How does a protein grip a surface where charged side chains crowd around a few hydrophobic ones? This site on elongation factor 1-beta from Nitrososphaerota sets acidic helical residues beside a strand bearing lysine and arginine, with isoleucines among them. Any polar group that a binder covers needs a partner to replace the water it loses.

Target sequence: MNILVARMKILPNGPGIKASTFEPLIIDILPDGAKIRQITEEPIAFGLFTVFADVEFEDKPGALDVVEEYVNKLEQVSELETIAVSNTSTGVGE

Starting nanobody: EVQLVESGGGVVQPGGSLRLSCVASRIIIELDAMAWYRQTPGNQRDWLATIREGGSTTYADSVKGRFTVSRDNAKNTVYLQMNSLRPEDTALYYCRDIDHKYWGQGTLVTVSS

Modelled complex:
Amino acid sequence: MNILVARMKILPNGPGIKASTFEPLIIDILPDGAKIRQITEEPIAFGLFTVFADVEFEDKPGALDVVEEYVNKLEQVSELETIAVSNTSTGVGE
Amino acid sequence: EVQLVESGGGVVQPGGSLRLSCVASRIIIELDAMAWYRQTPGNQRDWLATIREGGSTTYADSVKGRFTVSRDNAKNTVYLQMNSLRPEDTALYYCRDIDHKYWGQGTLVTVSS
């Protein structure tokens, strides 16, 4: 059982776009074998948010790149950065 | 295979309450993330709420504070408690197993004075 969790930092492209905005969008676009572990937000200012999505997926070649590609294609995403990946050697996202 | 059956819809006055149920056939609901959606004519299904295996919940802003999702794993059932209903809540309500992408058939809620 080789499961990784990536914490992805999402910069939305406008005000009012937050974790509850991304939940249904990400549910619909994730590839088979990937799922949302949690999604949270930090308000910045003026109705803007940084959104964090923790996505788990099978540890296989290119899997993170596929997840990033799918999320980055959402029109509500201005920038996407994976800031941590959890496995037995990194301890991220746990 | 899993079948999801919604029930509990009906006609209610504004400000009223309804509780919807989503019963899974004898297959496991307890391990899957489950969600409620609603649909009005001519529109796509709108996500309302998700409940995950550990019991954590997330809500759309339009229903937060008025709707509560819960589950009873012993009965393979997910519930949507709807309070303070408004005419704009009139819709066909669906439950969905979002991990395996199954949909129910829907139950109609009409809120009218």

All structures and binding effects here are computed, not measured. Numbering is sequential along each chain and follows no antibody scheme. Substitutions are always in the nanobody, and each mutant is compared with the reference, the best design so far.

Q: Arg52 in CDR2 forms a salt bridge with target Glu23 and a hydrogen bond to the target's Ile36 backbone, while Thr58 rests against Glu23. Is Arg52Lys/Thr58Asp predicted to gain affinity?

A: No, predicted affinity drops sharply, and the mutant cannot be placed reliably. Lysine may not span both partners, and aspartate may repel Glu23.

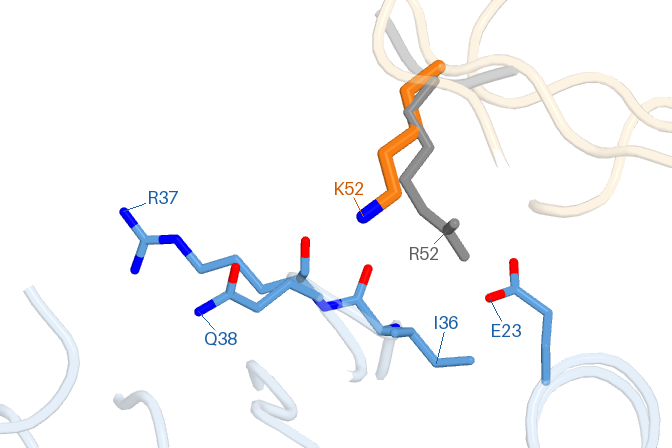
Arg52Lys is overlaid on the reference pose, old side chain gray and new orange, with target Glu23 and Ile36 in blue. The close-ups each come from a single predicted structure, whose polar contacts are dashed; some don't hold up in repeat predictions, and the text doesn't count them.

Q: Thr50 in CDR2 hydrogen-bonds to target Glu23, and Lys101 in CDR3 grazes target Leu30 and Asp32. Is looser binding expected after Thr50Phe/Lys101Trp?

A: Yes, much looser binding is predicted, with no dependable arrangement. A ring at 50 removes a hydrogen bond and may crowd the glutamate.

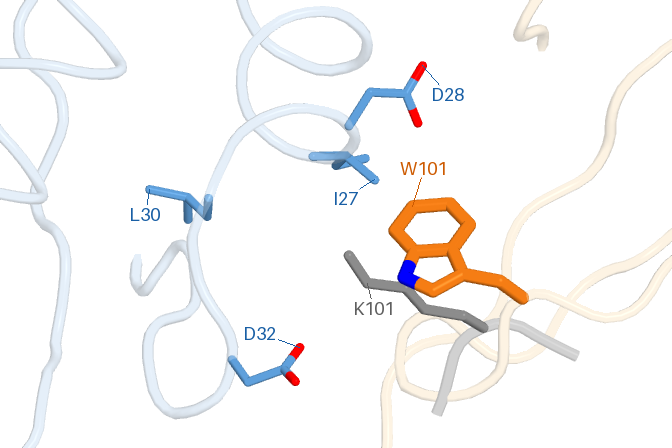
Lys101Trp is overlaid on the reference pose near target Leu30 and Asp32.

Q: In CDR3, Arg96 pairs with target Asp28 and Ile98 leans on target Ile27. Does Arg96Ile/Ile98Asn retain, exceed or fall short of the reference's predicted binding?

A: It falls far short, and the modelled complex is uncertain. Giving up both a charge pair and a hydrophobic contact probably loosens the hold on the helix.

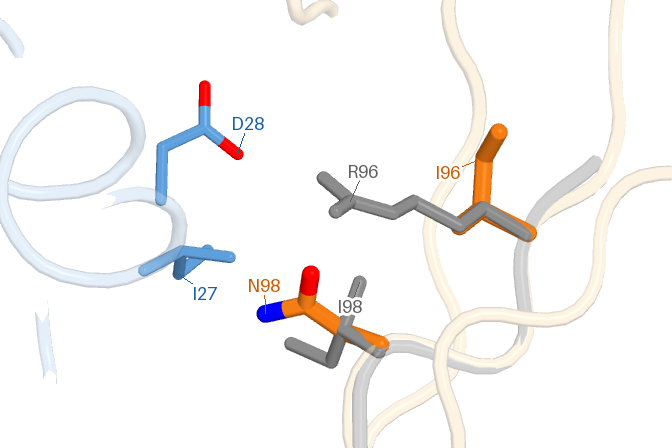
Arg96Ile/Ile98Asn is overlaid on the reference pose near target Ile27 and Asp28.

Q: Thr50 offers its hydroxyl to target Glu23, while Lys101 skims target Leu30 and Asp32. Does Thr50Tyr/Lys101Met raise computed affinity?

A: No, computed affinity falls steeply, and docking is unresolved. Tyrosine keeps a hydroxyl but probably holds it too far out.

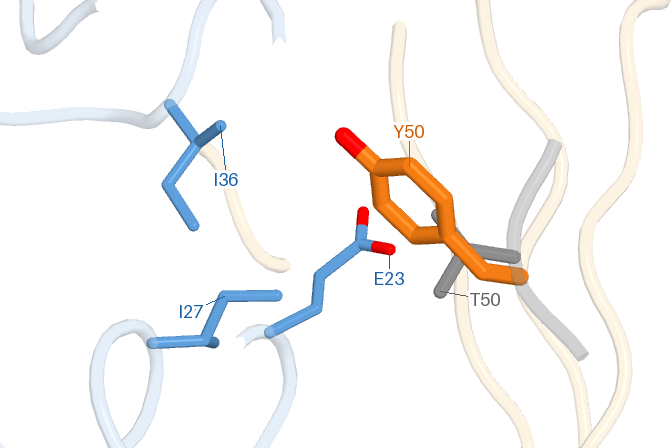
Thr50Tyr is shown with target Glu23, Ile27 and Ile36.

Q: Arg52 and Thr58 meet target Glu23, Arg52 also reaches target Ile36, Tyr59 brushes target Ser20, and Arg96 pairs with target Asp28. Will modelled binding weaken after Arg52Glu/Thr58Tyr/Tyr59His/Arg96Asn?

A: Yes, greatly, and the prediction settles on no clear complex. Removing two arginines and adding an acid likely suits this acidic helix poorly.

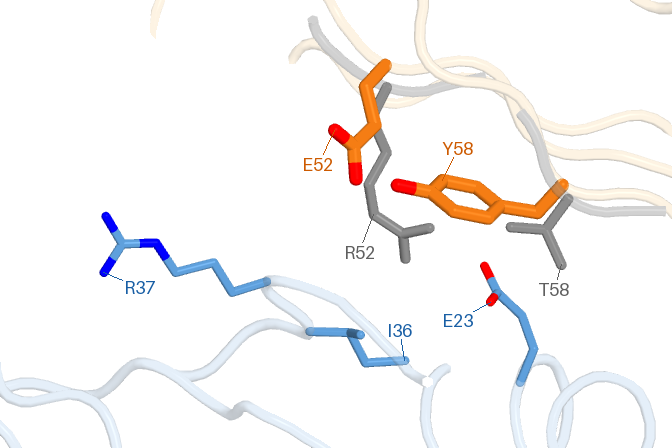
Arg52Glu/Thr58Tyr is overlaid on the reference pose near target Glu23, Ile36 and Arg37.

Q: Gly54 in CDR2 has no lasting target contact, and Ile98 touches target Ile27. How does Gly54Ser/Ile98Val compare with the reference in predicted binding?

A: It is predicted to exceed it, and becomes the reference. Val98 still touches Ile27, Ser54 finds no steady partner, and nanobody Thr58 now meets target Ser20. These contacts do not clearly explain the gain.

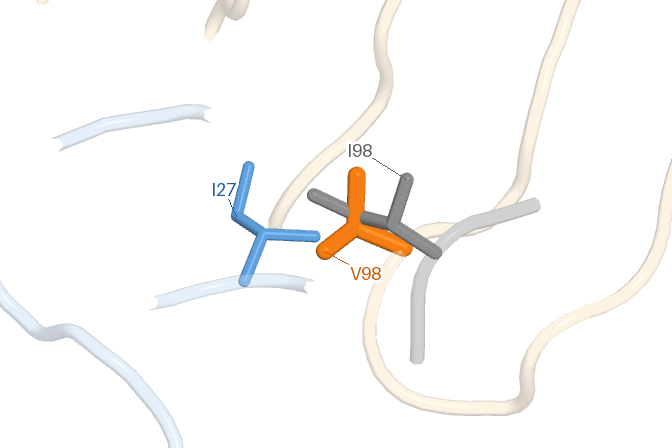
Ile98Val is shown with target Ile27.

Q: Nanobody Asp32 pairs with target Lys35, which Asp99 also touches; Val98 meets target Ile27, and Lys101 grazes target Leu30. Is Asp32Ser/Val98Pro/Asp99Glu/Lys101Ala expected to gain affinity?

A: No, a large loss is predicted, with placement in doubt. Serine cannot keep the salt bridge, and proline may distort CDR3.

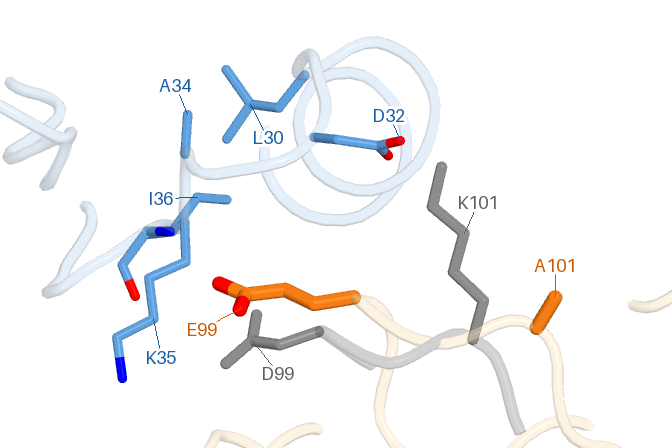
Asp99Glu/Lys101Ala is overlaid on the reference pose near target Leu30, Asp32 and Lys35.

Q: Thr50 hydrogen-bonds to target Glu23, and Asp99 lies against target Lys35. Is the target predicted to be held less tightly after Thr50Arg/Asp99Gln?

A: Yes, far less tightly, and the computed geometry is unreliable. Arginine complements the glutamate's charge but may be too long here.

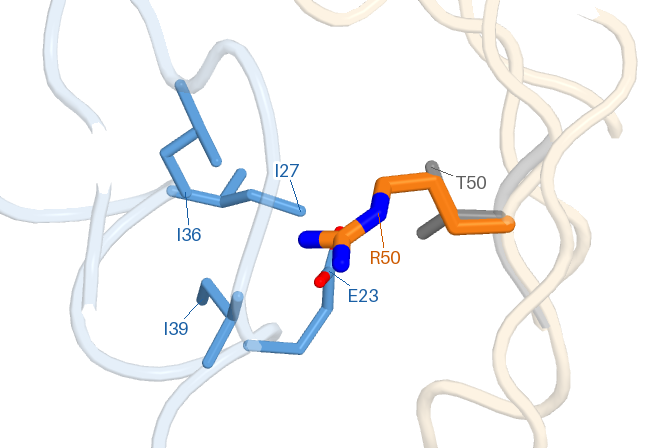
Thr50Arg is overlaid on the reference pose near target Glu23, Ile27 and Ile36.

Q: Nanobody Asp32 forms a salt bridge with target Lys35, and Val98 contacts target Ile27. Does Asp32Trp/Val98Phe match, exceed or trail the reference's computed binding?

A: It trails badly in the prediction, with no trustworthy fit. Two bulky rings may obstruct the approach, and a charge pair is removed.

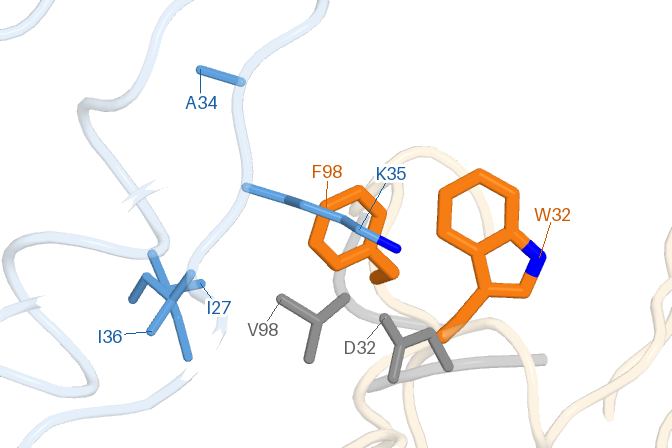
Asp32Trp/Val98Phe is overlaid on the reference pose near target Ile27 and Lys35.

Q: Nanobody Asp32 and Asp99 contact target Lys35, while Arg52 and Arg96 pair with target Glu23 and Asp28. Does Asp32Ser/Arg52Leu/Arg96Tyr/Asp99Phe improve predicted affinity?

A: No, predicted affinity is much lower, and the binding mode is unclear. Added hydrophobic surface apparently cannot replace three salt bridges.

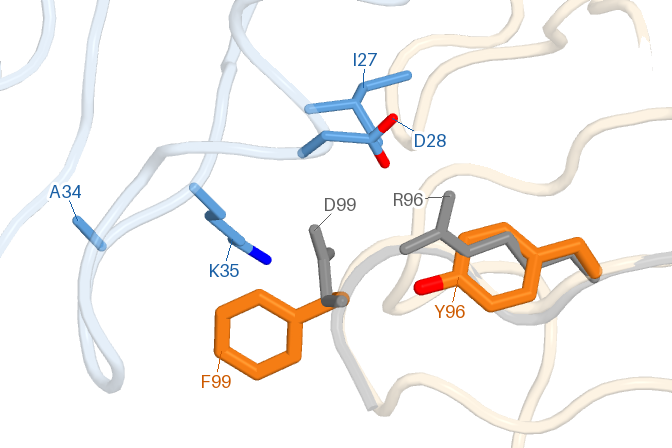
Arg96Tyr/Asp99Phe is overlaid on the reference pose near target Asp28 and Lys35.

Q: Thr58 sits against target Ser20 and Glu23, and Arg96 pairs with target Asp28. Will modelled binding loosen after Thr58Leu/Arg96Phe?

A: Yes, severely, and no convincing complex is predicted. Phenylalanine cannot balance the aspartate's charge, and leucine may suit its polar neighbours poorly.

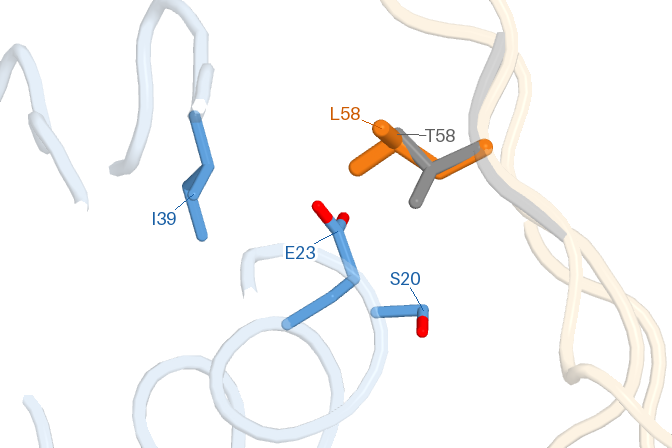
Thr58Leu is overlaid on the reference pose near target Ser20 and Glu23.

Q: Thr50, Arg52 and Thr58 surround target Glu23, while Lys101 lightly touches target Leu30 and Asp32. Where does Thr50Ser/Arg52Lys/Thr58Ser/Lys101Glu stand against the reference's predicted binding?

A: It is predicted to fall far short, its orientation uncertain. Three conservative changes around one glutamate may add up, and the new acid may repel target Asp32.

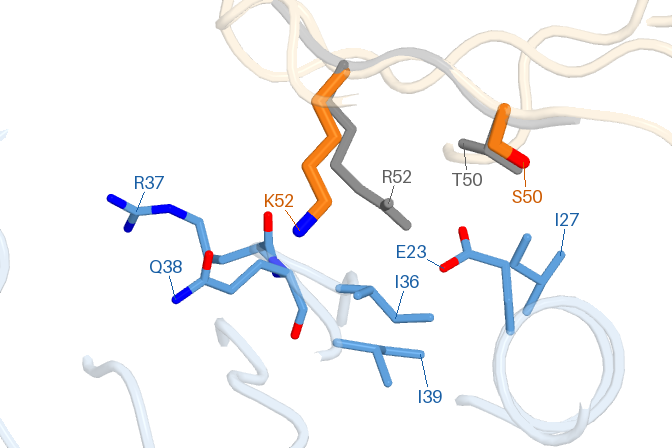
Thr50Ser/Arg52Lys is overlaid on the reference pose near target Glu23 and Ile36.

Q: Val98 touches target Ile27, and Asp99 touches target Lys35. Does Val98Ile/Asp99Asn bring a computed gain in affinity?

A: No, computed affinity declines, although both contacts persist. Neutral asparagine probably attracts the lysine less, but the return to isoleucine may also matter.

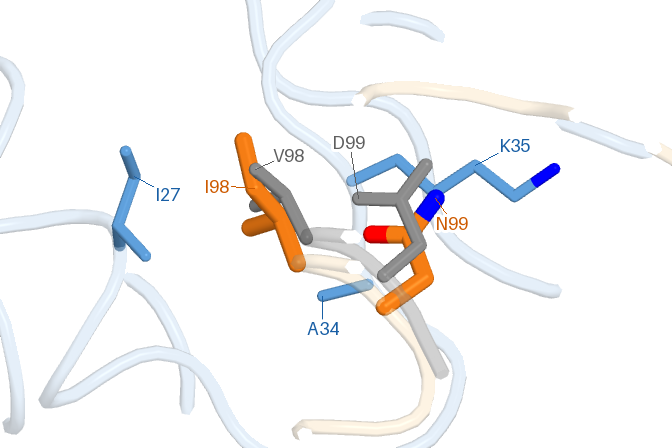
Val98Ile/Asp99Asn is shown with target Ile27 and Lys35.

Q: Leu31 and Ala33 in CDR1 make no consistent target contact. Is weaker binding expected after Leu31Asp/Ala33Asn?

A: No, predicted binding tightens, and this mutant becomes the reference. The Asp31 backbone hydrogen-bonds to target Lys35, and Asn33 to the target's Ile36 backbone. Lys35 exchanges its salt bridge with nanobody Asp32 for bridges with nanobody Glu53 and Asp99, while nanobody Arg52 loses its bond to Ile36. Better polar pairing along the strand plausibly outweighs the losses.

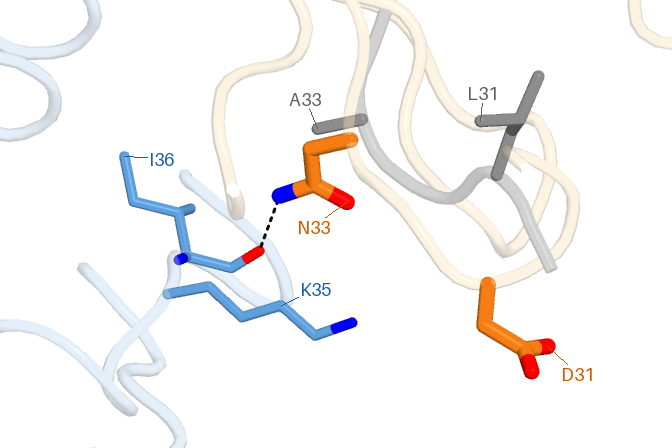
Leu31Asp/Ala33Asn is shown with target Lys35 and Ile36.

Q: Thr50 and Arg52 engage target Glu23, Glu53 pairs with target Lys35, and Val98 meets target Ile27. Does Thr50Ser/Arg52Tyr/Glu53Asp/Val98Thr retain, exceed or fall short of the reference's modelled binding?

A: It exceeds it in the prediction and is the new reference. Ser50 and Tyr52 both hydrogen-bond to Glu23, and the tyrosine lies against target Glu23, Ile36 and Arg37. Asp53 and Thr98 keep their predecessors' partners. Nanobody Lys101 trades a salt bridge with target Asp32 for a bond to the target's Leu30 backbone, and Thr58 loses its Ser20 contact and a hydrogen bond to Glu23. The ring's broad contact may help, though no substitution is tested alone.

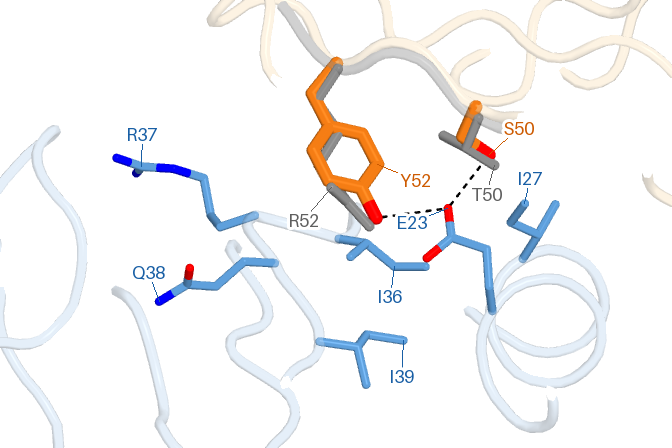
Thr50Ser/Arg52Tyr is shown with target Glu23, Ile36 and Arg37.

Q: Asn33 hydrogen-bonds to the target's Ile36 backbone, and Ser50 to target Glu23. Is Asn33Ala/Ser50Thr predicted to increase affinity?

A: No, predicted affinity drops a long way. Thr50 keeps the Glu23 bond, but Ala33 has no steady partner, and nanobody Asp53 loses its bridge to target Lys35. This suggests that asparagine helps secure the strand.

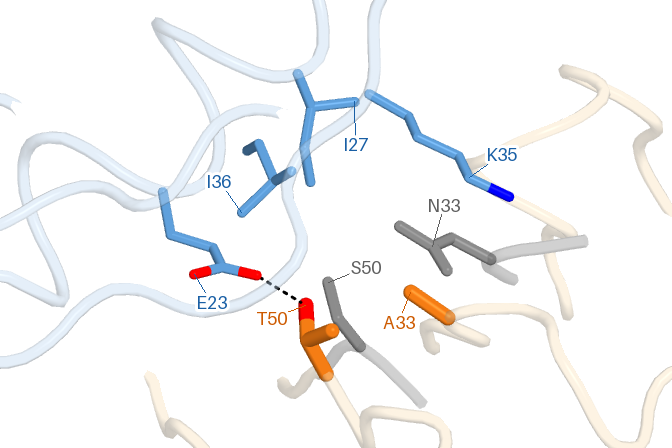
Asn33Ala/Ser50Thr is shown with target Glu23, Lys35 and Ile36.

Q: Arg96 pairs with target Asp28, and Thr98 rests on target Ile27. Will computed binding be weaker after Arg96Asn/Thr98Ala?

A: Yes, far weaker, and the predicted complex is ill defined. Both shorter side chains probably struggle to reach the helix.

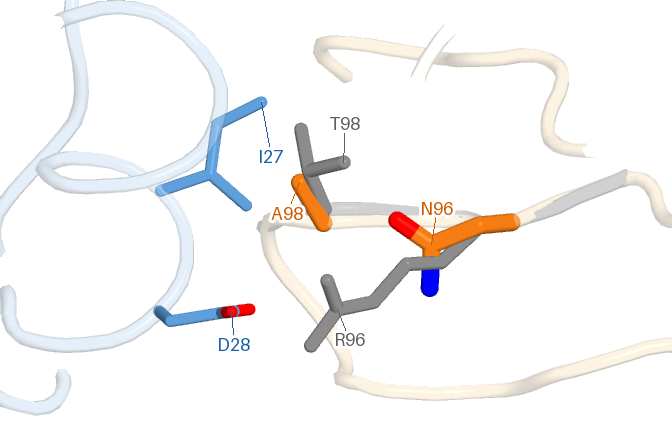
Arg96Asn/Thr98Ala is overlaid on the reference pose near target Ile27 and Asp28.

Q: Thr58 touches target Glu23, and Arg96 bridges to target Asp28. Does Thr58Arg/Arg96Asn equal, surpass or trail the reference's predicted binding?

A: It is predicted to trail by a wide margin. Arg58 forms a salt bridge with Glu23, touches target Ala19 and bonds to the target's Ile39 backbone, while nanobody Asp99 gains a backbone bond with target Gly33. Asn96, however, only grazes target Ile27. The new contacts apparently cannot make up for the lost Asp28 pairing.

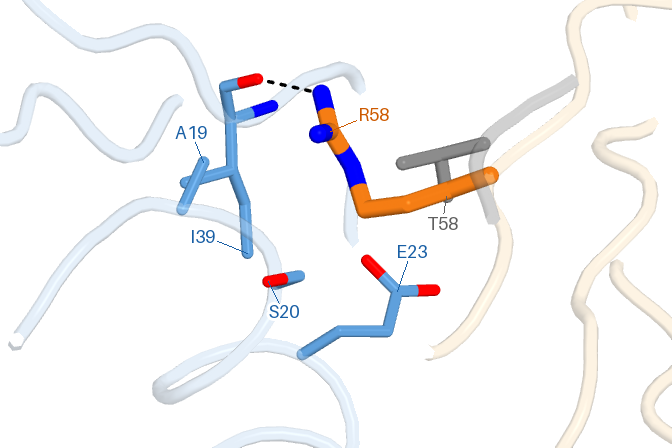
Thr58Arg is shown with target Ala19, Glu23 and Ile39.

The best design carries Leu31Asp/Ala33Asn/Thr50Ser/Arg52Tyr/Glu53Asp/Gly54Ser/Ile98Thr. It is predicted to bind far better than the start, through a confidently modelled interface.

Final sequence: EVQLVESGGGVVQPGGSLRLSCVASRIIIEDDNMAWYRQTPGNQRDWLASIYDSGSTTYADSVKGRFTVSRDNAKNTVYLQMNSLRPEDTALYYCRDTDHKYWGQGTLVTVSS

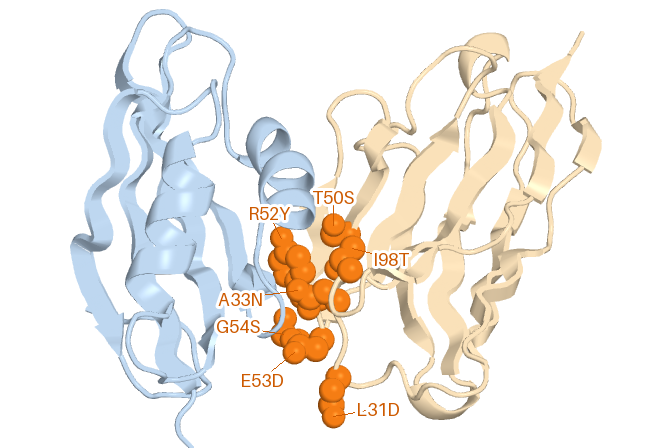
The final complex shows the target in pale blue and the nanobody in pale orange, with changed side chains as orange spheres.

Along the target's helix, the predictions favor Arg96 opposite Asp28: every mutant replacing it fares much worse, though always with other substitutions present. Target Glu23 is best served by a small hydroxyl side chain at nanobody position 50 and a tyrosine at 52 that also reaches the strand. Target Ile27 suits a compact, branched residue at 98, such as threonine or valine. Framework Trp47 covers target Ser20, Glu23 and Pro24, and framework Asp61 pairs with target Lys18, although neither is varied.

Along the strand, the predictions favor asparagine at 33 to bond with the target's Ile36 backbone, and acids at 53 and 99, joined by the backbone of Asp31, around target Lys35. They disfavor combinations that put bulky residues at 50 or 98, replace salt bridges with hydrophobic groups, or add acids beside the target's own.